Q: The target is YurZ, an alkylhydroperoxidase/carboxymuconolactone decarboxylase family protein from Micrococcales, possibly shown here as a single domain. The binder is a 93-residue minibinder.
Target sequence: MDHSERLRRLVLDVQPEDPPCASATPVSLDARTRCLVRFAALVAVDASSPSVRHEIDHAVSEGASAEDIVDVLEAIGPLVGRAKVVTAAPRVAIALGVDLDLLGEY
Starting binder sequence: MSRDEEDTLKEFMILIKVLIKKYEKGDLEEQEADAILNLARSIDRNIFKRAVENAEPEYRNEVIEKIKKLKEIFREKGFYEQYDAIDELEKLI

Folding the sequences together gives this model.
């Protein structure tokens, strides 16, 4: 299925719940990249804490590194604003097992 | 305490402590304090309430103490929307 048909389906029929022949899924974005894109979108829309954490865990299970996750936050920060990055950072830290002592009790 | 309860409370406390520390360094901007508004909209309030109720007494006392500290900071800085948001979460516990 080419990109024109895919776009047409997105506009006209958001999700046919029963697509028996839609198993043709040539995915240009690999699983890791899709998870990172979904993570970025969840941060941008202030998605629930469990949804954000689940997507981070999913991204890691698909091979995303801790650096990849942080890179996404840095990349979208100017676009989504600092408040959303600050809100998301604790969720990232928990999911990655990072100690977020940002103000250096050092 | 469930994994969701533990993570929810950790998320909350990390954010509160970060904001308090930025204030102590003279480096807290209102747009950073807006993170509390985002947290309040995105946190599951029932899970948050249960997480605090199920926390060890010493940790629950720390949560209350940090909330009161942050409210004082927001009042001093004139961050009234952020004050109201944290005040609403405080009333759940």
């Amino acid at each position: 299925m080419d990109h024109s048909e895919r776009l047409r389906r997105l506009v006209l029929d958001v999700q046919p719940e029963d697509p028996p022949c839609a198993s043709a899924t040539p995915v240009s974005l690999d699983a890791r990249t899709r998870c990172l894109v979904r993570f970025a979108a969840l941060v941008a829309v202030d998605a629930s804490s469990p949804s954000v954490r689940h997507e981070i865990d999913h991204a890691v299970s698909e091979g995303a590194s801790a650096e990849d996750i942080v890179d996404v936050l840095e990349a979208i920060g100017p676009l989504v604003g600092r408040a959303k990055v600050v809100t998301a950072a604790p969720r990232v830290a928990i999911a990655l097992g990072v100690d977020l002592d940002l103000l250096g009790e050092y | 305490m469930s994994r969701d309860e533990e993570d929810t409370l950790k998320e909350f406390m990390i954010l509160i402590k970060v904001l308090i520390k930025k204030y102590e360094k003279g480096d807290l901007e209102e747009q950073e304090a807006d993170a509390i508004l985002n947290l309040a909209r995105s946190i599951d309030r029932n899970i948050f309430k249960r997480a605090v109720e199920n926390a060890e007494p010493e940790y629950r006392n720390e949560v209350i103490e940090k909330i009161k500290k942050l409210k004082e900071i927001f009042r001093e800085k004139g961050f009234y929307e952020q004050y109201d948001a944290i005040d609403e979460l405080e009333k759940l516990i």
Where do they meet?

A: The site combines target helix residues S49, P50, R53, R82, A83, K84, V86, T87, P90, R91 and I94 with loop residues D46 to S48 and L102 to Y106. It offers greasy patches, several positive charges, and negative charges at D46 and E105. The starting binder meets it with its first two helices. Structures and outcomes here are all computed by a prediction model; no experiment has tested them.

Q: Is the binding of the binder to the target lower or higher after D4F+E11D+L15T+D34S?

A: Much lower, by prediction, so the parent stays. In the parent, E11 on helix 1 hydrogen-bonds to target S49 and forms salt bridges with R53 and R91, while L15 rests against V86. D4 and D34 make only slight contacts. The variant has no reliable modelled pose, so its new contacts can't be read. T15 is smaller and more polar than leucine, which may suit V86 less, but the four substitutions aren't separated.

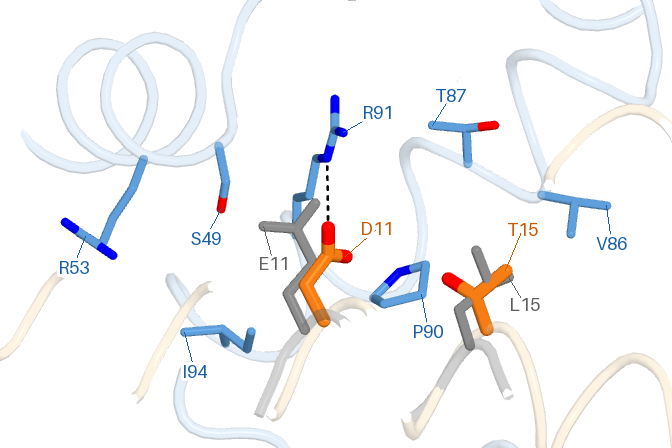
Close-up of E11D and L15T, with the old side chains gray, the new ones orange, and target residues including S49, R53, V86 and R91 blue. Each close-up shows one of several predicted models, with close polar atoms joined by dashes; the discussion ignores those that don't recur across predictions.

Q: Rate V18H+K21R+Q31E as a modification to the binder's binding.

A: Beneficial, most likely; the model ranks it above the parent, and all three substitutions carry forward. R21 on helix 1 now rests against target G104, where K21 had only slight contact with L103 and E105. H18 grazes R82 and V86 instead of L103. On helix 2, E31 stays lightly placed by R82 and A83, perhaps with a better charge match to R82. These modest changes don't fully explain the gain.

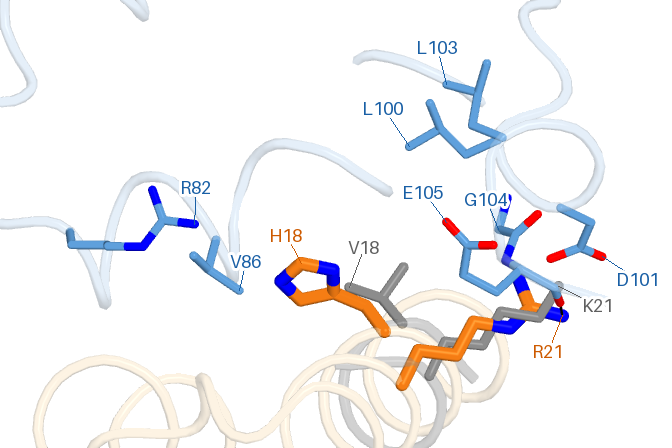
Close-up of V18H and K21R near target residues R82, V86, L103, G104 and E105.

Q: When you have a moment, I would like to know how the R3Q+L15Y+D34E+A35T variant compares with the parent in its affinity for the target.

A: It is predicted to fall far short, and the parent is kept. L15 sits against target V86; A35, on helix 2, nestles by A83, V86 and T87, and its backbone hydrogen-bonds to T87. R3 has no steady contact and D34 only a slight one. No dependable pose emerges for the variant. Y15 and T35 are both bulkier than what they replace, so crowding is a possible cause, though not an isolated one.

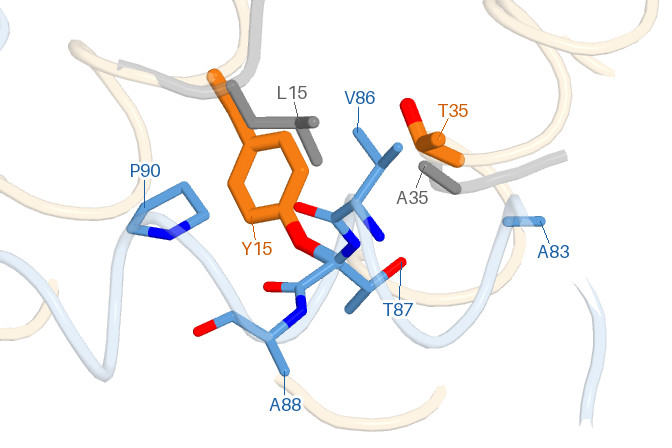
Close-up of L15Y and A35T near target residues A83, V86, T87 and P90.

Q: Is D7S+E31M+N38Q+L39Q harmful or helpful?

A: Harmful, apparently, and by a large margin in the predictions; none of it is retained. D7 pairs with target R53 and touches I94, and N38 lies against D46 and T87 with a hydrogen bond to T87. E31 and L39 contribute only light contacts. The variant's placement is too uncertain to show what replaces these. Losing negative charge at 7 and 31, near target arginines, may contribute.

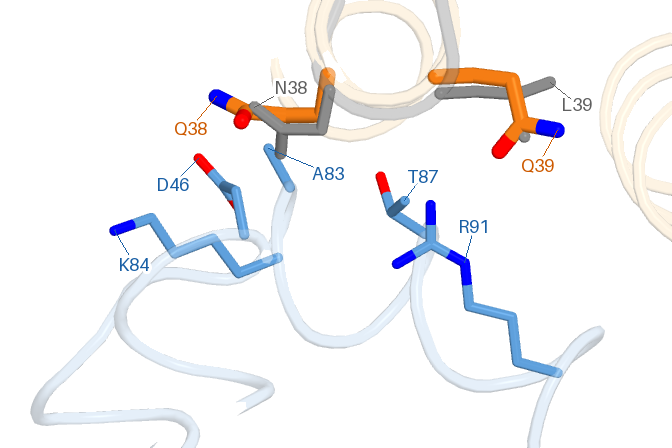
Close-up of N38Q and L39Q near target residues D46, A83, K84, T87 and R91.

Q: Is binding lower or higher after E11M+D34N?

A: Lower, the model predicts, so the parent remains. M11 rests against target P90 but loses E11's hydrogen bond to S49 and its salt bridges with R53 and R91. N34 keeps the same faint contact with A83 as D34. The likely reason is that uncharged methionine can't pair with the two arginines.

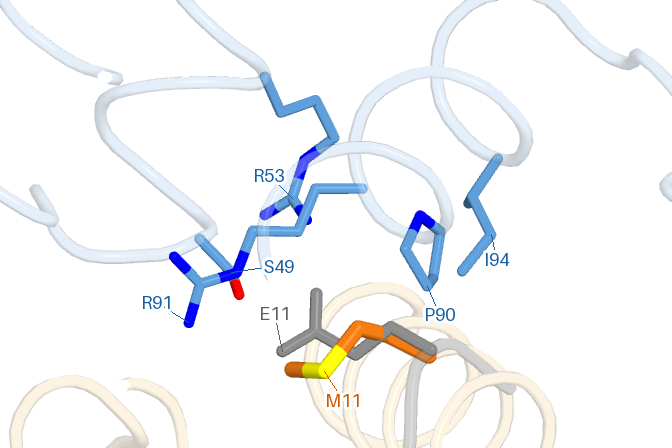
Close-up of E11M near target residues S49, R53, P90, R91 and I94.

Q: Rate I14L+K22F+E31A+A35L.

A: Harmful, most likely, with a large predicted drop; the parent stands. I14 sits against target P90 and L100, K22 lies near the like-charged R82, E31 brushes R82 and A83, and A35 fits by A83, V86 and T87. The variant's own pose isn't trustworthy. Leucine at 35 is much larger than alanine and may not fit, but the other three changes could matter too.

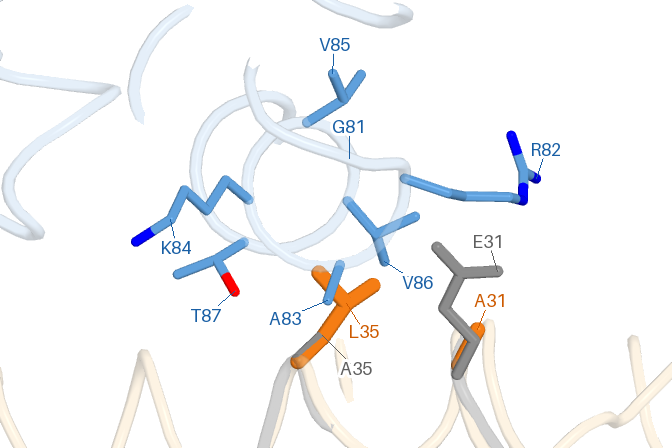
Close-up of E31A and A35L, with the variant laid onto the earlier design's pose, near target residues R82, A83, V86 and T87.

Q: How does the E29D+N38I variant compare with the parent in affinity?

A: It outperforms the parent in the predictions and becomes the new one. D29, in the loop before helix 2, forms a salt bridge with target R82, where E29 had no steady contact. I38 gives up N38's hydrogen bond to T87 but lies against A83 and K84 as well as D46 and T87. A35 loses its packing against T87. The broader greasy contact at 38 and the new charge pair may both help; their shares are unknown.

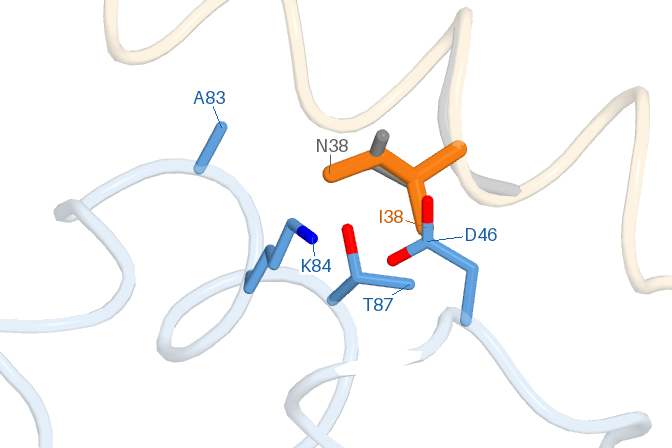
Close-up of N38I near target residues D46, A83, K84 and T87.

Q: Is K17E+D29A+I38L harmful or helpful?

A: Harmful, apparently, and strongly so by prediction; the parent is unchanged. A29 cannot keep D29's salt bridge with target R82, a plausible cost. L38 still covers A83, K84 and T87 but leaves D46, and R41's salt bridge with D46 disappears too. E17 loses K17's slight touch on L103. E32 shifts from V86 to R82, and A35 regains T87.

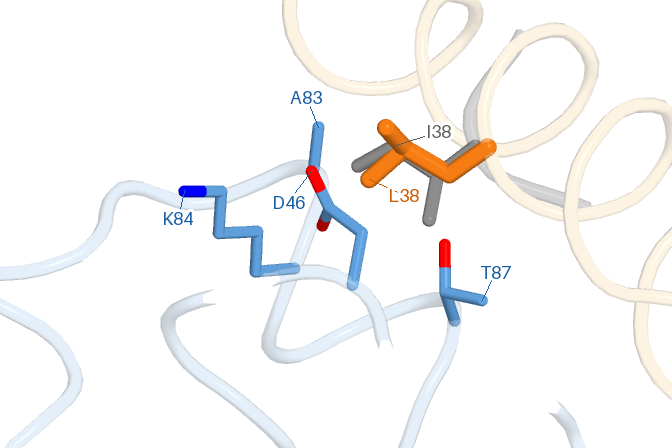
Close-up of I38L near target residues D46, A83, K84 and T87.

Q: Is binding lower or higher after E11N+D29L?

A: Much lower, according to the model, so neither substitution is kept. N11 holds the hydrogen bond to target S49 and adds one to the backbone of R91, yet loses the salt bridges with R53 and R91. L29 loses the one with R82. Elsewhere, binder R3 moves close to the like-charged R53 while pairing with D57. Lost charge pairing is the likeliest reason, at one position or both.

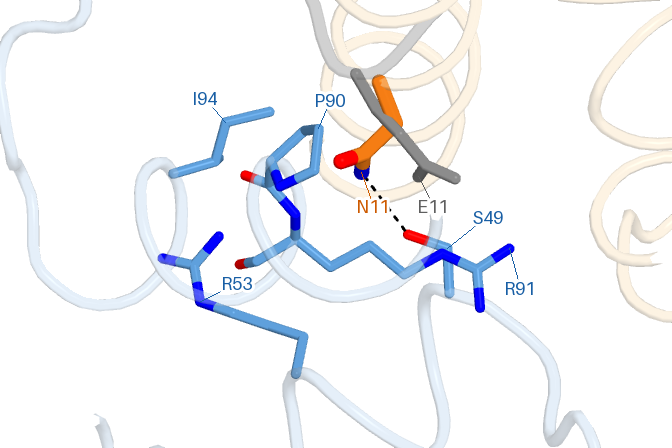
Close-up of E11N near target residues S49, R53, P90, R91 and I94.

Q: Rate K17I+D29E+E31R+R41K.

A: Harmful, most likely; it is predicted to bind less well, and the parent is kept. R31 still lies against target R82 but loses E31's hydrogen bond to that residue's backbone, and it sets positive against positive, a probable penalty. E29 doesn't hold D29's salt bridge with R82 here. K41 keeps the salt bridge with D46, and I17 loses a slight touch on L103.

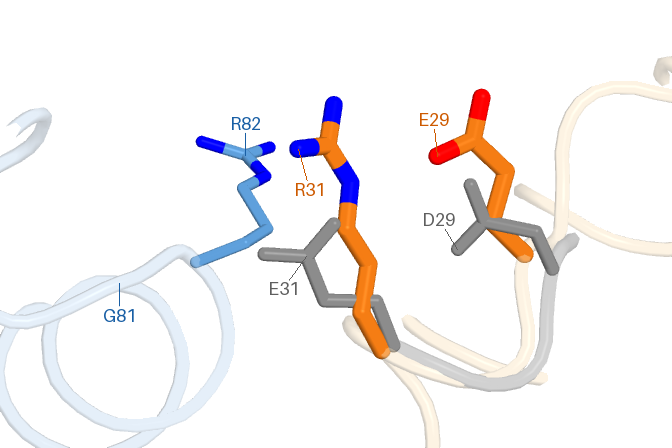
Close-up of D29E and E31R near target residues G81 and R82.

Q: How does the K10R+D27E+E32L+I36F variant compare with the parent?

A: It is predicted to bind better, and all four substitutions carry forward. L32 occupies the same place against target V86 as E32 did, and a greasy side chain plausibly suits valine better than a charged one. R10 stays against I94, as K10 did. Neither position 27 nor 36 has steady target contact before or after. A35 gains contact with A83, while R41 loses its salt bridge with D46.

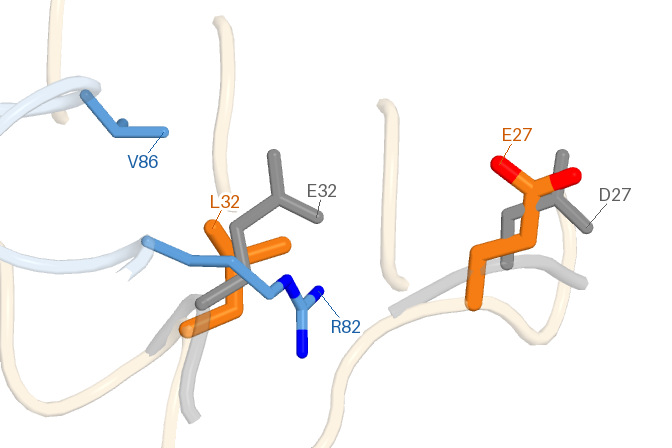
Close-up of D27E and E32L near target residues R82 and V86.

Q: Is D7S+T8V+A35P+K66A harmful or helpful?

A: Harmful, apparently, with a large predicted loss, so the parent stays. D7 sits against target I94, T8 grazes R53, and K66 is away from the interface. A35 lies by A83 and V86, with its backbone hydrogen-bonded to T87. The variant has no pose firm enough to interpret. Proline is a poor fit within most helices, so P35 is a suspect, not a proven cause.

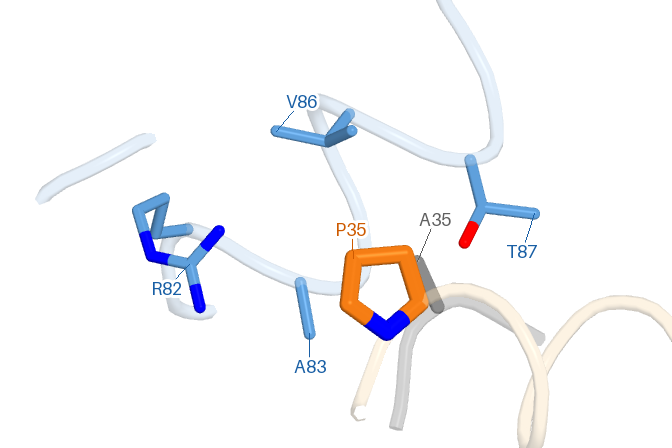
Close-up of A35P near target residues R82, A83, V86 and T87.

Q: Is binding lower or higher after R10M+E11T+K17R+L39R?

A: Far lower, by prediction; the parent is retained. E11 holds target S49, R53 and R91, R10 rests against I94, L39 lightly touches T87 and R91, and K17 has no steady contact. What the variant does instead is unclear, as its modelled pose is unreliable. T11 has no charge to offer the arginines, which may matter most, though the set doesn't isolate it.

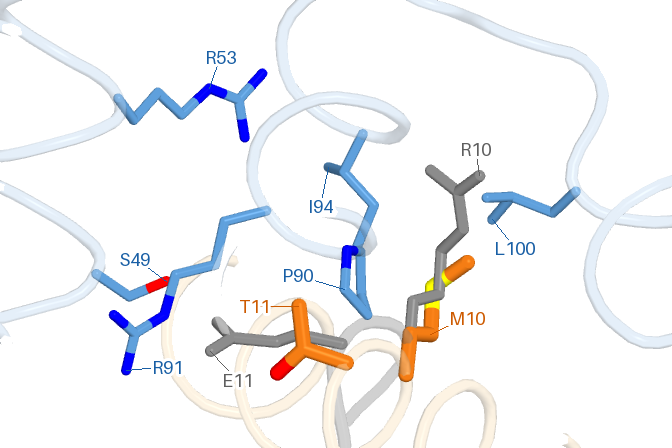
Close-up of R10M and E11T near target residues S49, R53, R91 and I94.

Q: Rate E11R+L32A.

A: Harmful, most likely, and the predicted drop is large, so the parent holds. R11 would put a positive charge where E11 pairs with target R53 and R91, so repulsion is a reasonable inference. A32 is also smaller than the leucine that rests against V86. The model settles on no convincing pose, and the two effects can't be split.

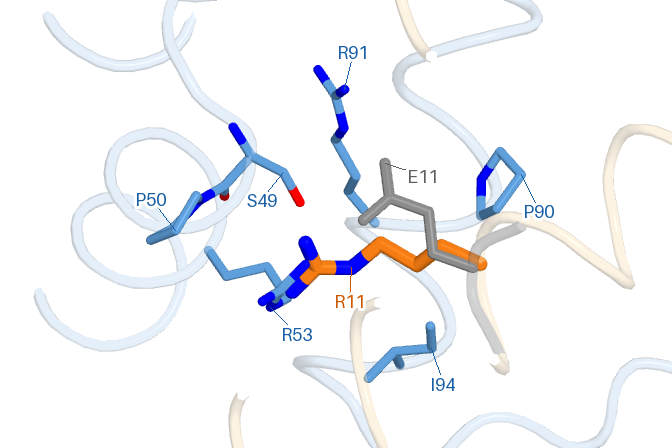
Close-up of E11R, with the variant laid onto the earlier design's pose, near target residues S49, R53, P90 and R91.

Q: How does the H18V+K25R+D29E+I38Y variant compare with the parent?

A: It surpasses the parent in predicted affinity, and all four substitutions are adopted. R25, near the end of helix 1, gains a salt bridge with target E105 plus a hydrogen bond and packing with Y106; K25 had no steady contact. That new charge pair is a likely contributor. Y38 covers the same D46, A83, K84 and T87 as I38, and E29 keeps the salt bridge with R82. V18 lightly touches L102 instead of V86. Nearby, I14 and K17 also reach L102, and R21 hydrogen-bonds to its backbone, while E31 loses a salt bridge with R82.

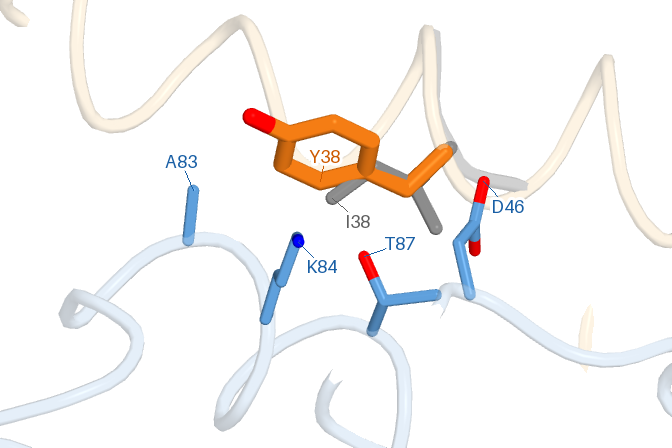
Close-up of I38Y near target residues D46, A83, K84 and T87.

Q: Is R21K+F36I+Y38N harmful or helpful?

A: Harmful, apparently; predicted binding falls, and the parent stays. N38 keeps target D46 and T87 but loses A83 and K84, as expected of a smaller side chain. K21 still hydrogen-bonds to the backbones of L102, L103 and G104 and touches Y106, but no longer rests against L103. Position 36 has no steady contact either way. I14 also loses I94, and S42 loses S48.

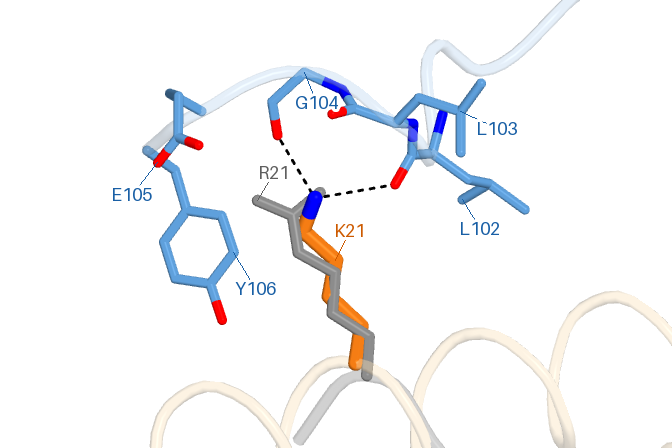
Close-up of R21K near target residues L102, L103, G104, E105 and Y106.

Q: Which design stands at the end?

A: The parent from the K25R variant, predicted to bind far better than the starting design. Compared with the start it carries K10R, K21R, K25R, D27E, Q31E, E32L, I36F and N38Y; positions 18 and 29 are back to V and E.
Final binder sequence: MSRDEEDTLREFMILIKVLIRKYERGELEEELADAFLYLARSIDRNIFKRAVENAEPEYRNEVIEKIKKLKEIFREKGFYEQYDAIDELEKLI

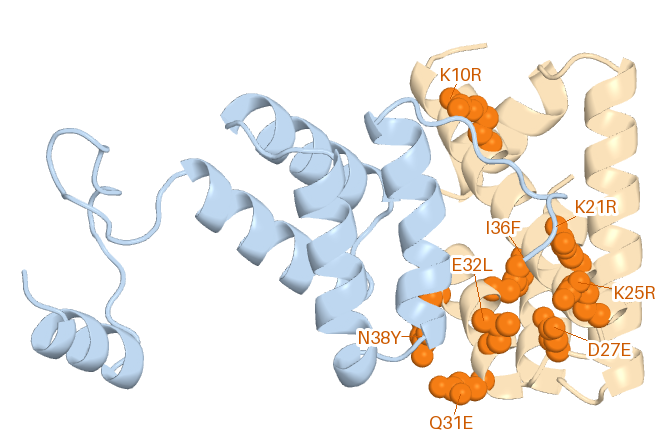
The whole final complex, with the target pale blue, the binder pale orange, and side chains that differ from the start shown as orange spheres.

Q: So what does this target want from a binder?

A: The predictions favor a glutamate at 11, facing target S49, R53 and R91: D, M, N, T and R all fare worse, though always alongside other changes. They favor leucine at 15 and a greasy residue at 32, both against V86, and a small alanine at 35, where T, L and P all appear in losing variants. Position 38 favors a broad side chain over D46, A83, K84 and T87; I and Y appear in gains, but L appears in a loss, so greasiness alone isn't enough. An acid at 29 suits R82, with D or E unsettled, and an acid at 31 looks better than M, A or R. Arginines at 21 and 25 suit the 102 to 106 loop, one through backbone hydrogen bonds, the other through E105 and Y106. What to avoid is positive charge facing the target's arginines, loss of the acids that pair with them, and bulk or proline at 35. Since every variant combines substitutions, these are leanings, not proofs.